The target is bacterial riboflavin synthase.

Target sequence: MDKIFTGVVQGTALILKIEENNDHLIHIVQFPEELLTGLAIGDSVSYNGCCLTVAAIDNSHVGFYLFTDTLLKTALGRLAAGDKVNIERVAA

Starting nanobody, numbered sequentially along its chain: DVQLQASGGGSVQAGGSLRLSCVASQNINRFLFMGWYRQVPGSQRERVALISKAGSTYAGSVEGRFTISRDNAKNSIYLQMNNLKPEDSAVYYCRALTLDDYWGQGTQVTVSS

Co-folded model of the target and the binder:
Amino acid sequence: MDKIFTGVVQGTALILKIEENNDHLIHIVQFPEELLTGLAIGDSVSYNGCCLTVAAIDNSHVGFYLFTDTLLKTALGRLAAGDKVNIERVAA
Amino acid sequence: DVQLQASGGGSVQAGGSLRLSCVASQNINRFLFMGWYRQVPGSQRERVALISKAGSTYAGSVEGRFTISRDNAKNSIYLQMNNLKPEDSAVYYCRALTLDDYWGQGTQVTVSS
Repeated sequence: MDKIFTGVVQGTALILKIEENNDHLIHIVQFPEELLTGLAIGDSVSYNGCCLTVAAIDNSHVGFYLFTDTLLKTALGRLAAGDKVNIERVAA
Repeated sequence: DVQLQASGGGSVQAGGSLRLSCVASQNINRFLFMGWYRQVPGSQRERVALISKAGSTYAGSVEGRFTISRDNAKNSIYLQMNNLKPEDSAVYYCRALTLDDYWGQGTQVTVSS
């Protein structure tokens, strides 16, 4: 099995929808193609500097849970649909 | 043009069990999240459970008693409800969460003491 380490991939992604629940938010985010290559459910990404886990992927749409402790410790709760976020991840 | 058909509700005594089913008219792999919500008259719908390919989340009031699952071959999700309590009485709605928001018709769950 060949493992290719291509370093860090950076870019911006667009928040398409935010779903609010009592104990968390869900962000549905449109990733550009360069951020999608090799991305898998369960991967960690930097999301405006906060480590989040990919909860769902469908084509270019990536879903994230943002739980209360993350929202209390970060500015992510101020984001809205239509905002752009900085994404950083390790490409495989 | 996504239809969700929920079923399996009914009346049970406290401590009993029910299993809800929700069948989608399309392949559920195309939805980012699916889940169950419930509503008591006069209140907003509240999340009971959500599921994606990565896993499931639960409302704190049902954790340990309810289990959400999915069956891709049947385009279905399920909610196994154990140790039911009177406060679980509500209309339960199936939801598919994408950019568009799809809801099924509810199924009534009534738990008597």

All structures and binding effects described here are predictions from computer-modelled interfaces, not measurements.

## F33L in CDR1

The F33L swap is predicted to be harmful. Binder F33 lies against target I26, A55, A56, G63 and Y65, whereas leucine keeps only I26 and meets E19 and N21 instead. The pose shifts, and neighbouring binder L32 leaves target I57 and D58, suggesting that the ring helps position the loop. The starting design remains the reference.

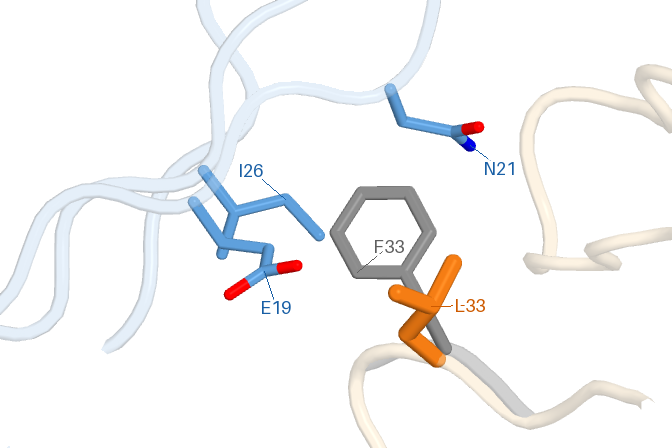
F33L near target E19, N21 and I26 (blue), with the old side chain gray, the new one orange and the old binder laid onto the new pose. The close-ups each come from a single predicted structure, whose polar contacts are dashed; some don't hold up in repeat predictions, and the text doesn't count them.

## T57V/D101G in CDR2 and CDR3

Together, T57V/D101G are predicted to be helpful. Valine keeps threonine's contacts with target Y65 and F67, and trading a hydroxyl for a methyl may suit these aromatic rings. Binder position 101 only grazes target K17 before and after, while framework Y37 gains a hydrogen bond to target E19. Neither swap can be credited alone, and both enter the new reference.

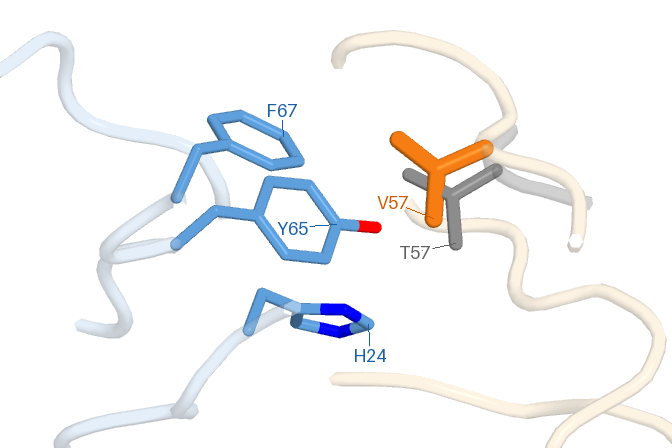
T57V beside target H24, Y65 and F67.

## F33I in CDR1

For F33I, the predicted effect is very harmful. The mutant has no reliable pose, so its contacts are unknown. Branched isoleucine probably cannot cover the target surface from I26 to Y65 as the flat ring does.

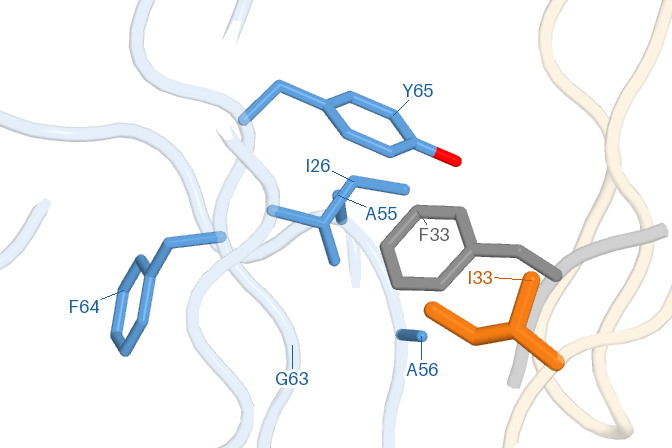
F33I among target I26, A55, A56, G63 and Y65.

## S52I in CDR2

S52I is predicted to be very harmful. Serine's hydroxyl forms a hydrogen bond with the backbone of target A55. Isoleucine removes that group and adds bulk, either of which could explain why the mutant cannot be placed with confidence.

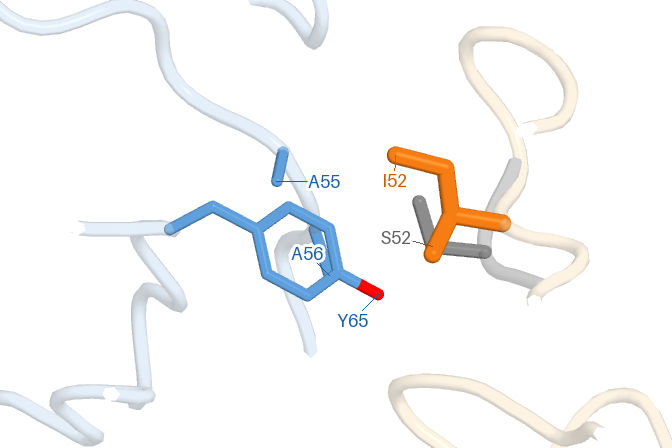
S52I near target A55, A56 and Y65.

## S52I/L97R in CDR2 and CDR3

The double mutant S52I/L97R is predicted to be severely harmful. Besides removing the serine hydroxyl, it puts a charge where leucine rests against target K17, E19, I26 and I28, and no dependable pose emerges. Since S52I is already damaging alone, arginine's own effect is unclear.

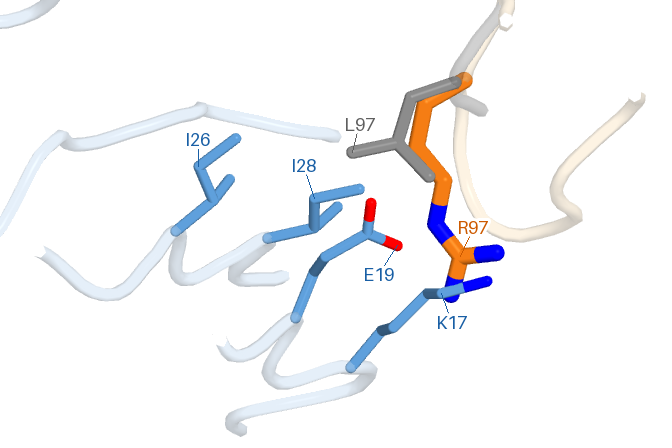
L97R laid onto the earlier design's pose, with target K17, E19, I26 and I28.

## F33R in CDR1

Predictions mark F33R as very harmful. A flexible, charged chain replaces the ring on the largely nonpolar patch around target I26, A55 and A56. Burying that charge would probably be costly, though there is no trustworthy pose to inspect.

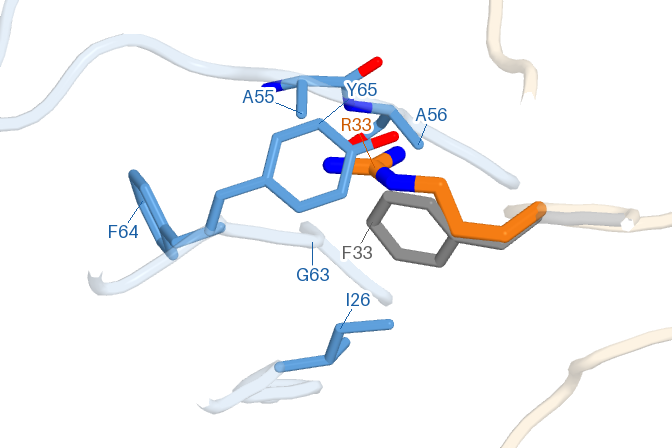
F33R laid onto the earlier design's pose, near target I26, A55, A56 and Y65.

## S52R in CDR2

The S52R mutant is predicted to be very harmful, and its placement is unresolved. Arginine can donate hydrogen bonds, but its polar end probably lies too far out to reproduce serine's short link to the backbone of target A55.

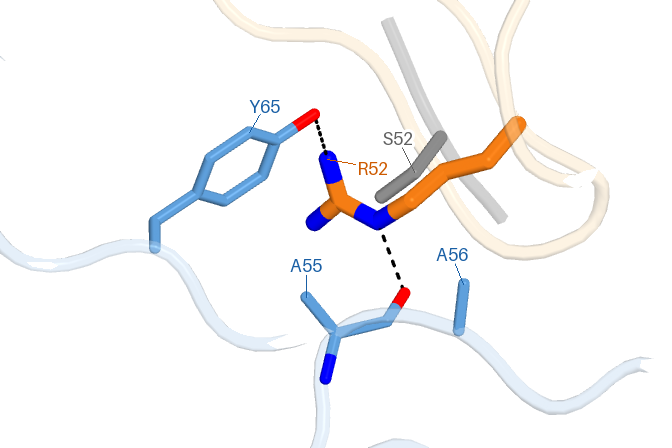
S52R beside target A55, A56 and Y65.

## K53W/T98E in CDR2 and CDR3

Combined, K53W/T98E are predicted to be strongly harmful. Tryptophan retains lysine's contact with target I41 and adds a main-chain hydrogen bond to target A55. Binder T98 only brushes target K17 and I28, but glutamate comes close to target D58, where like charges may repel.

Elsewhere, binder R47 switches its salt bridge from target D23 to E19, and binder S52 gains packing and a hydrogen bond with target Y65. Binder F33 loses target A56, and binder Y37 loses a hydrogen bond to target N21. This mutant alone cannot apportion the harm between the swaps.

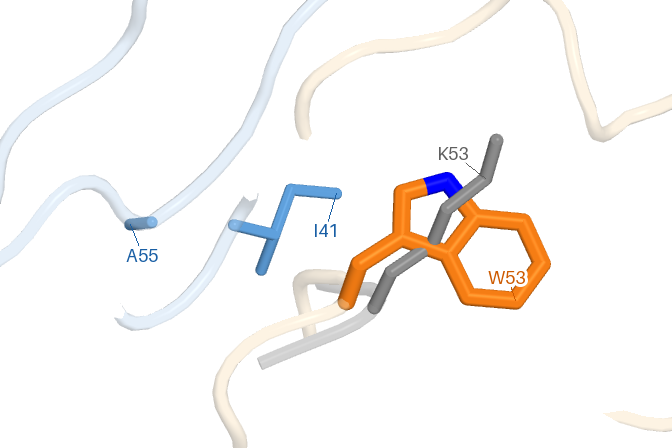
K53W with target I41 and A55.

## S52K in CDR2

With S52K, the predicted effect is very harmful. No convincing pose remains once lysine replaces the hydroxyl that bonds to target A55. Isoleucine, arginine and lysine all fare badly here, which suggests a need for a short hydrogen-bonding side chain.

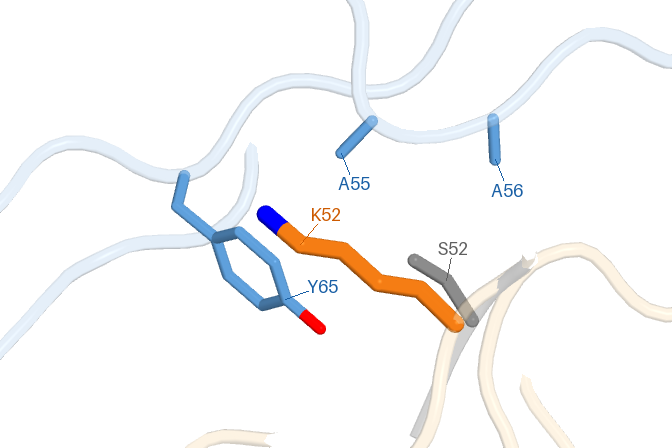
S52K laid onto the earlier design's pose, with target A55, A56 and Y65.

## L32F in CDR1

L32F is predicted to be severely harmful. Leucine nestles among target I28, A56, I57 and D58, while the mutant has no well-defined placement. Both side chains are hydrophobic, so the likely difficulty is the size and rigidity of the ring.

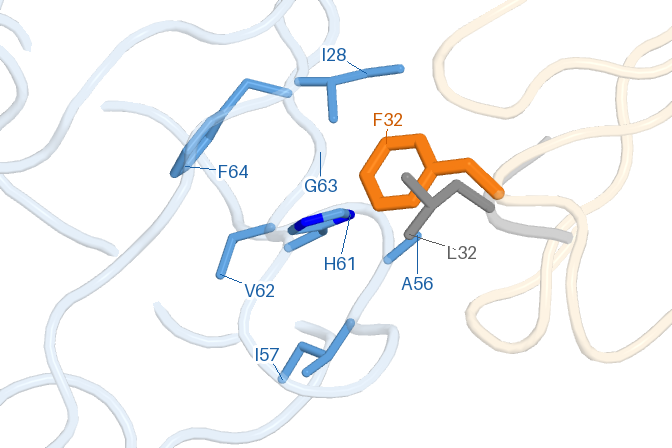
L32F among target I28, A56, I57 and H61.

## T98E in CDR3

On its own, T98E is predicted to be very harmful. Threonine makes only glancing contact with target K17 and I28, yet replacing it leaves the pose uncertain. Repulsion from target D58, suggested by K53W/T98E, is one possible cause, and the damage evidently does not require tryptophan at binder position 53.

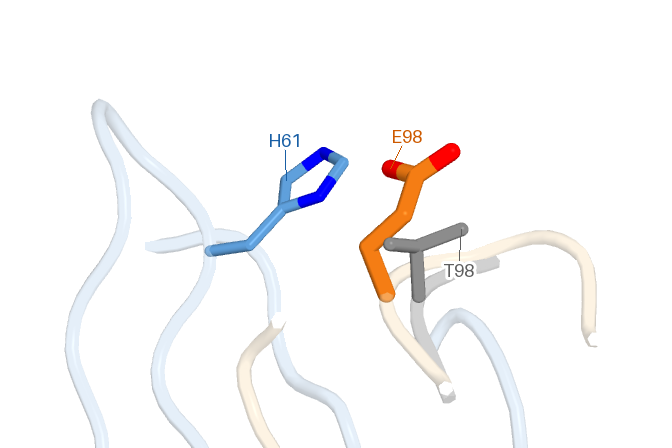
T98E near target H61.

## A54G in CDR2

The A54G swap is predicted to be helpful. Alanine rests against target A55, whereas glycine forms a hydrogen bond with it, backbone to backbone. Losing the methyl group may let the loop approach more closely or turn more freely. The reference now carries A54G/T57V/D101G.

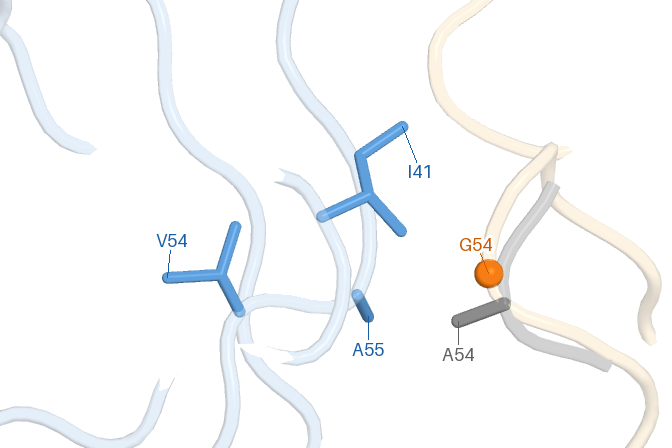
A54G beside target I41, V54 and A55.

## K53Y/L97D in CDR2 and CDR3

The pair K53Y/L97D is predicted to be very harmful. In the reference, binder K53 touches target I41 and binder L97 touches target E19. Aspartate could repel that glutamate, but the mutant yields no reliable pose, and tyrosine's contribution cannot be separated.

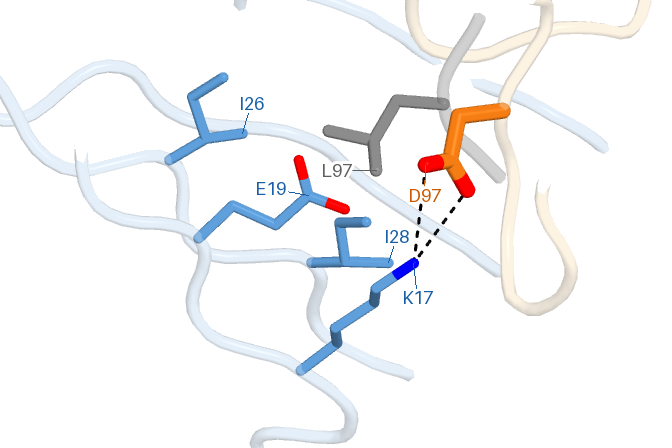
L97D with target K17, E19, I26 and I28.

## T98E alongside G54

Made in the reference that includes A54G, T98E is predicted to be harmful, though less severely than before. Glutamate skims target K17 and I28 just as threonine does, while adjacent binder L99 loses target I28. Here the cost may come from disturbing the loop.

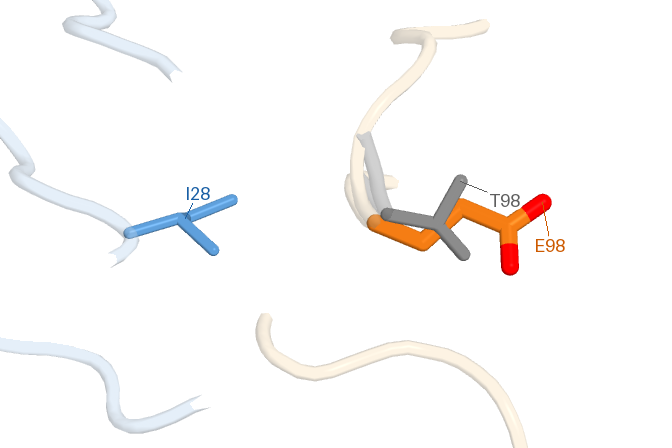
T98E near target I28.

## S56A in CDR2

S56A is predicted to be harmless, leaving the design about level with the reference. Neither serine nor alanine holds a lasting contact with the target, so the hydroxyl appears dispensable. The swap is not carried forward.

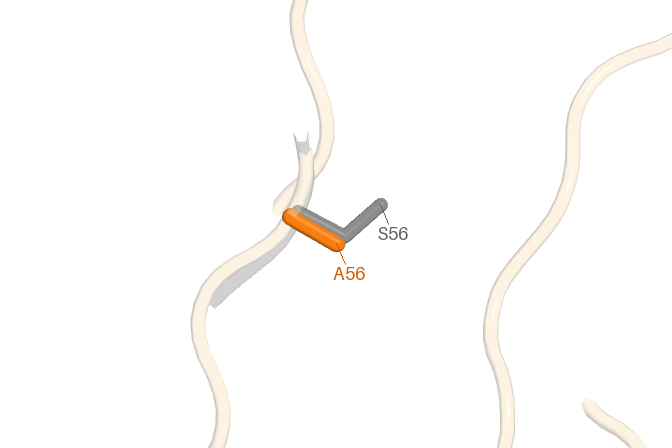
S56A, with no target residue close enough to be drawn.

## T98W in CDR3

A strongly harmful effect is predicted for T98W. Where threonine grazes target K17 and I28, tryptophan leans on target H61, and binder L99 loses both target I28 and H61. The large ring seems to gain its contact by displacing a neighbour.

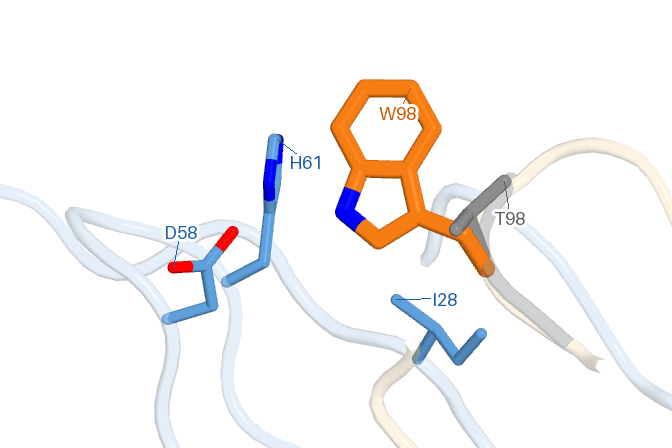
T98W among target I28, D58 and H61.

## L99A in CDR3

The L99A mutant is predicted to be helpful. Leucine touches target L16, I28 and H61, and its backbone forms a hydrogen bond to target K17. Alanine keeps only the L16 contact, so the contacts do not explain the gain. L99A joins the reference.

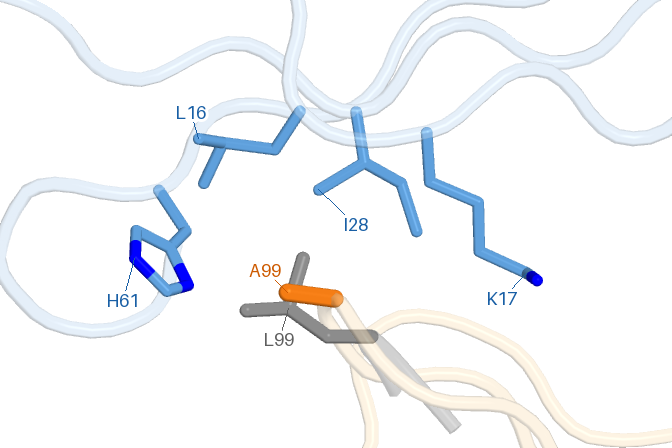
L99A with target L16, K17, I28 and H61.

## G54K in CDR2

G54K is predicted to be very harmful. Lysine preserves glycine's main-chain hydrogen bond to target A55 and adds packing against target I41, T53 and A55. These contacts do not account for the loss, although partial burial of the charge or reduced backbone freedom might.

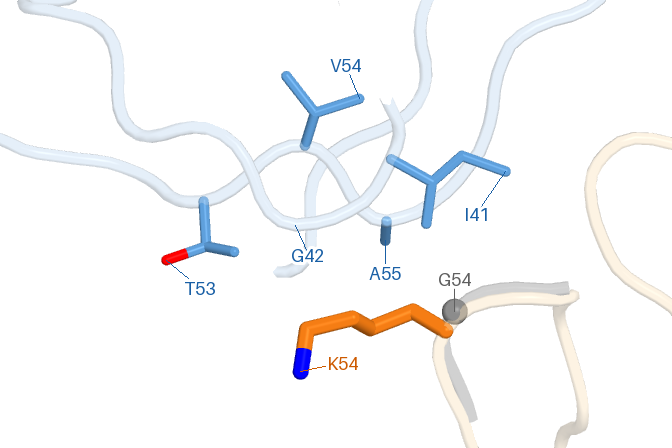
G54K near target I41, T53 and A55.

## L97M in CDR3

For L97M, the prediction is a harmful change. Methionine retains leucine's contact with target E19 and also reaches target I26. The extra contact brings no net benefit, perhaps because a more flexible chain costs more to hold still. The reference keeps leucine.

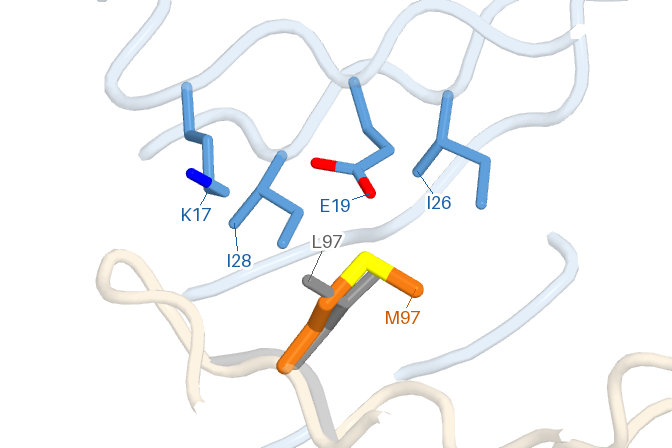
L97M beside target K17, E19, I26 and I28.

## The resulting design

The best design overall carries A54G/T57V/L99A/D101G. It is predicted to be far better than the starting nanobody, and its interface is modelled with confidence.

Final sequence: DVQLQASGGGSVQAGGSLRLSCVASQNINRFLFMGWYRQVPGSQRERVALISKGGSVYAGSVEGRFTISRDNAKNSIYLQMNNLKPEDSAVYYCRALTADGYWGQGTQVTVSS

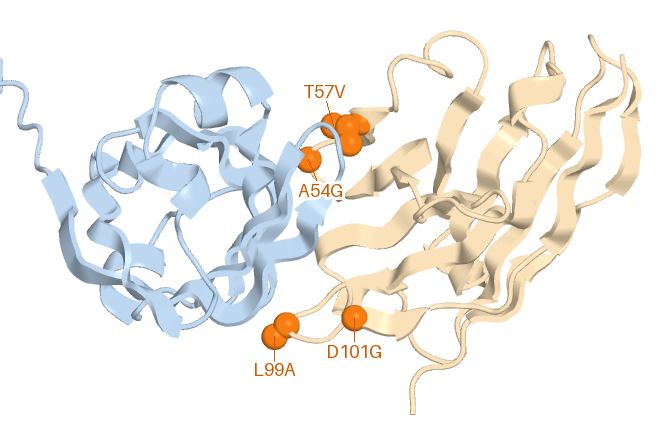
The final complex, with the target pale blue, the binder pale orange and the side chains that differ from the start as orange spheres.

## What the target asks of a binder

The predictions favor closely fitted hydrophobic side chains on the target's strands. Binder F33 supplies a flat ring over target I26, A55, A56, G63 and Y65, and binder L32 fits among target I28, A56, I57, D58 and H61. Aliphatic or charged replacements for the ring are disfavored, as is enlarging the leucine to phenylalanine.

In CDR2, they favor small residues, S52 and G54, that form hydrogen bonds with the backbone of target A55. Binder V57 appears to suit target Y65 and F67, although its benefit is seen only together with D101G. In CDR3, leucine is preferred to methionine at position 97, threonine to glutamate or tryptophan at 98, and alanine to leucine at 99.

Polar contacts complete the modelled interface, though no swap tests them directly: binder R47 and R95 form salt bridges with target D23 and E19 respectively, and binder Y37 forms hydrogen bonds with target E19 and N21. Overall, the predictions favor preserving the CDR1 packing and avoiding bulk or charge at binder positions 52, 54 and 98, even where a larger side chain would touch more of the target.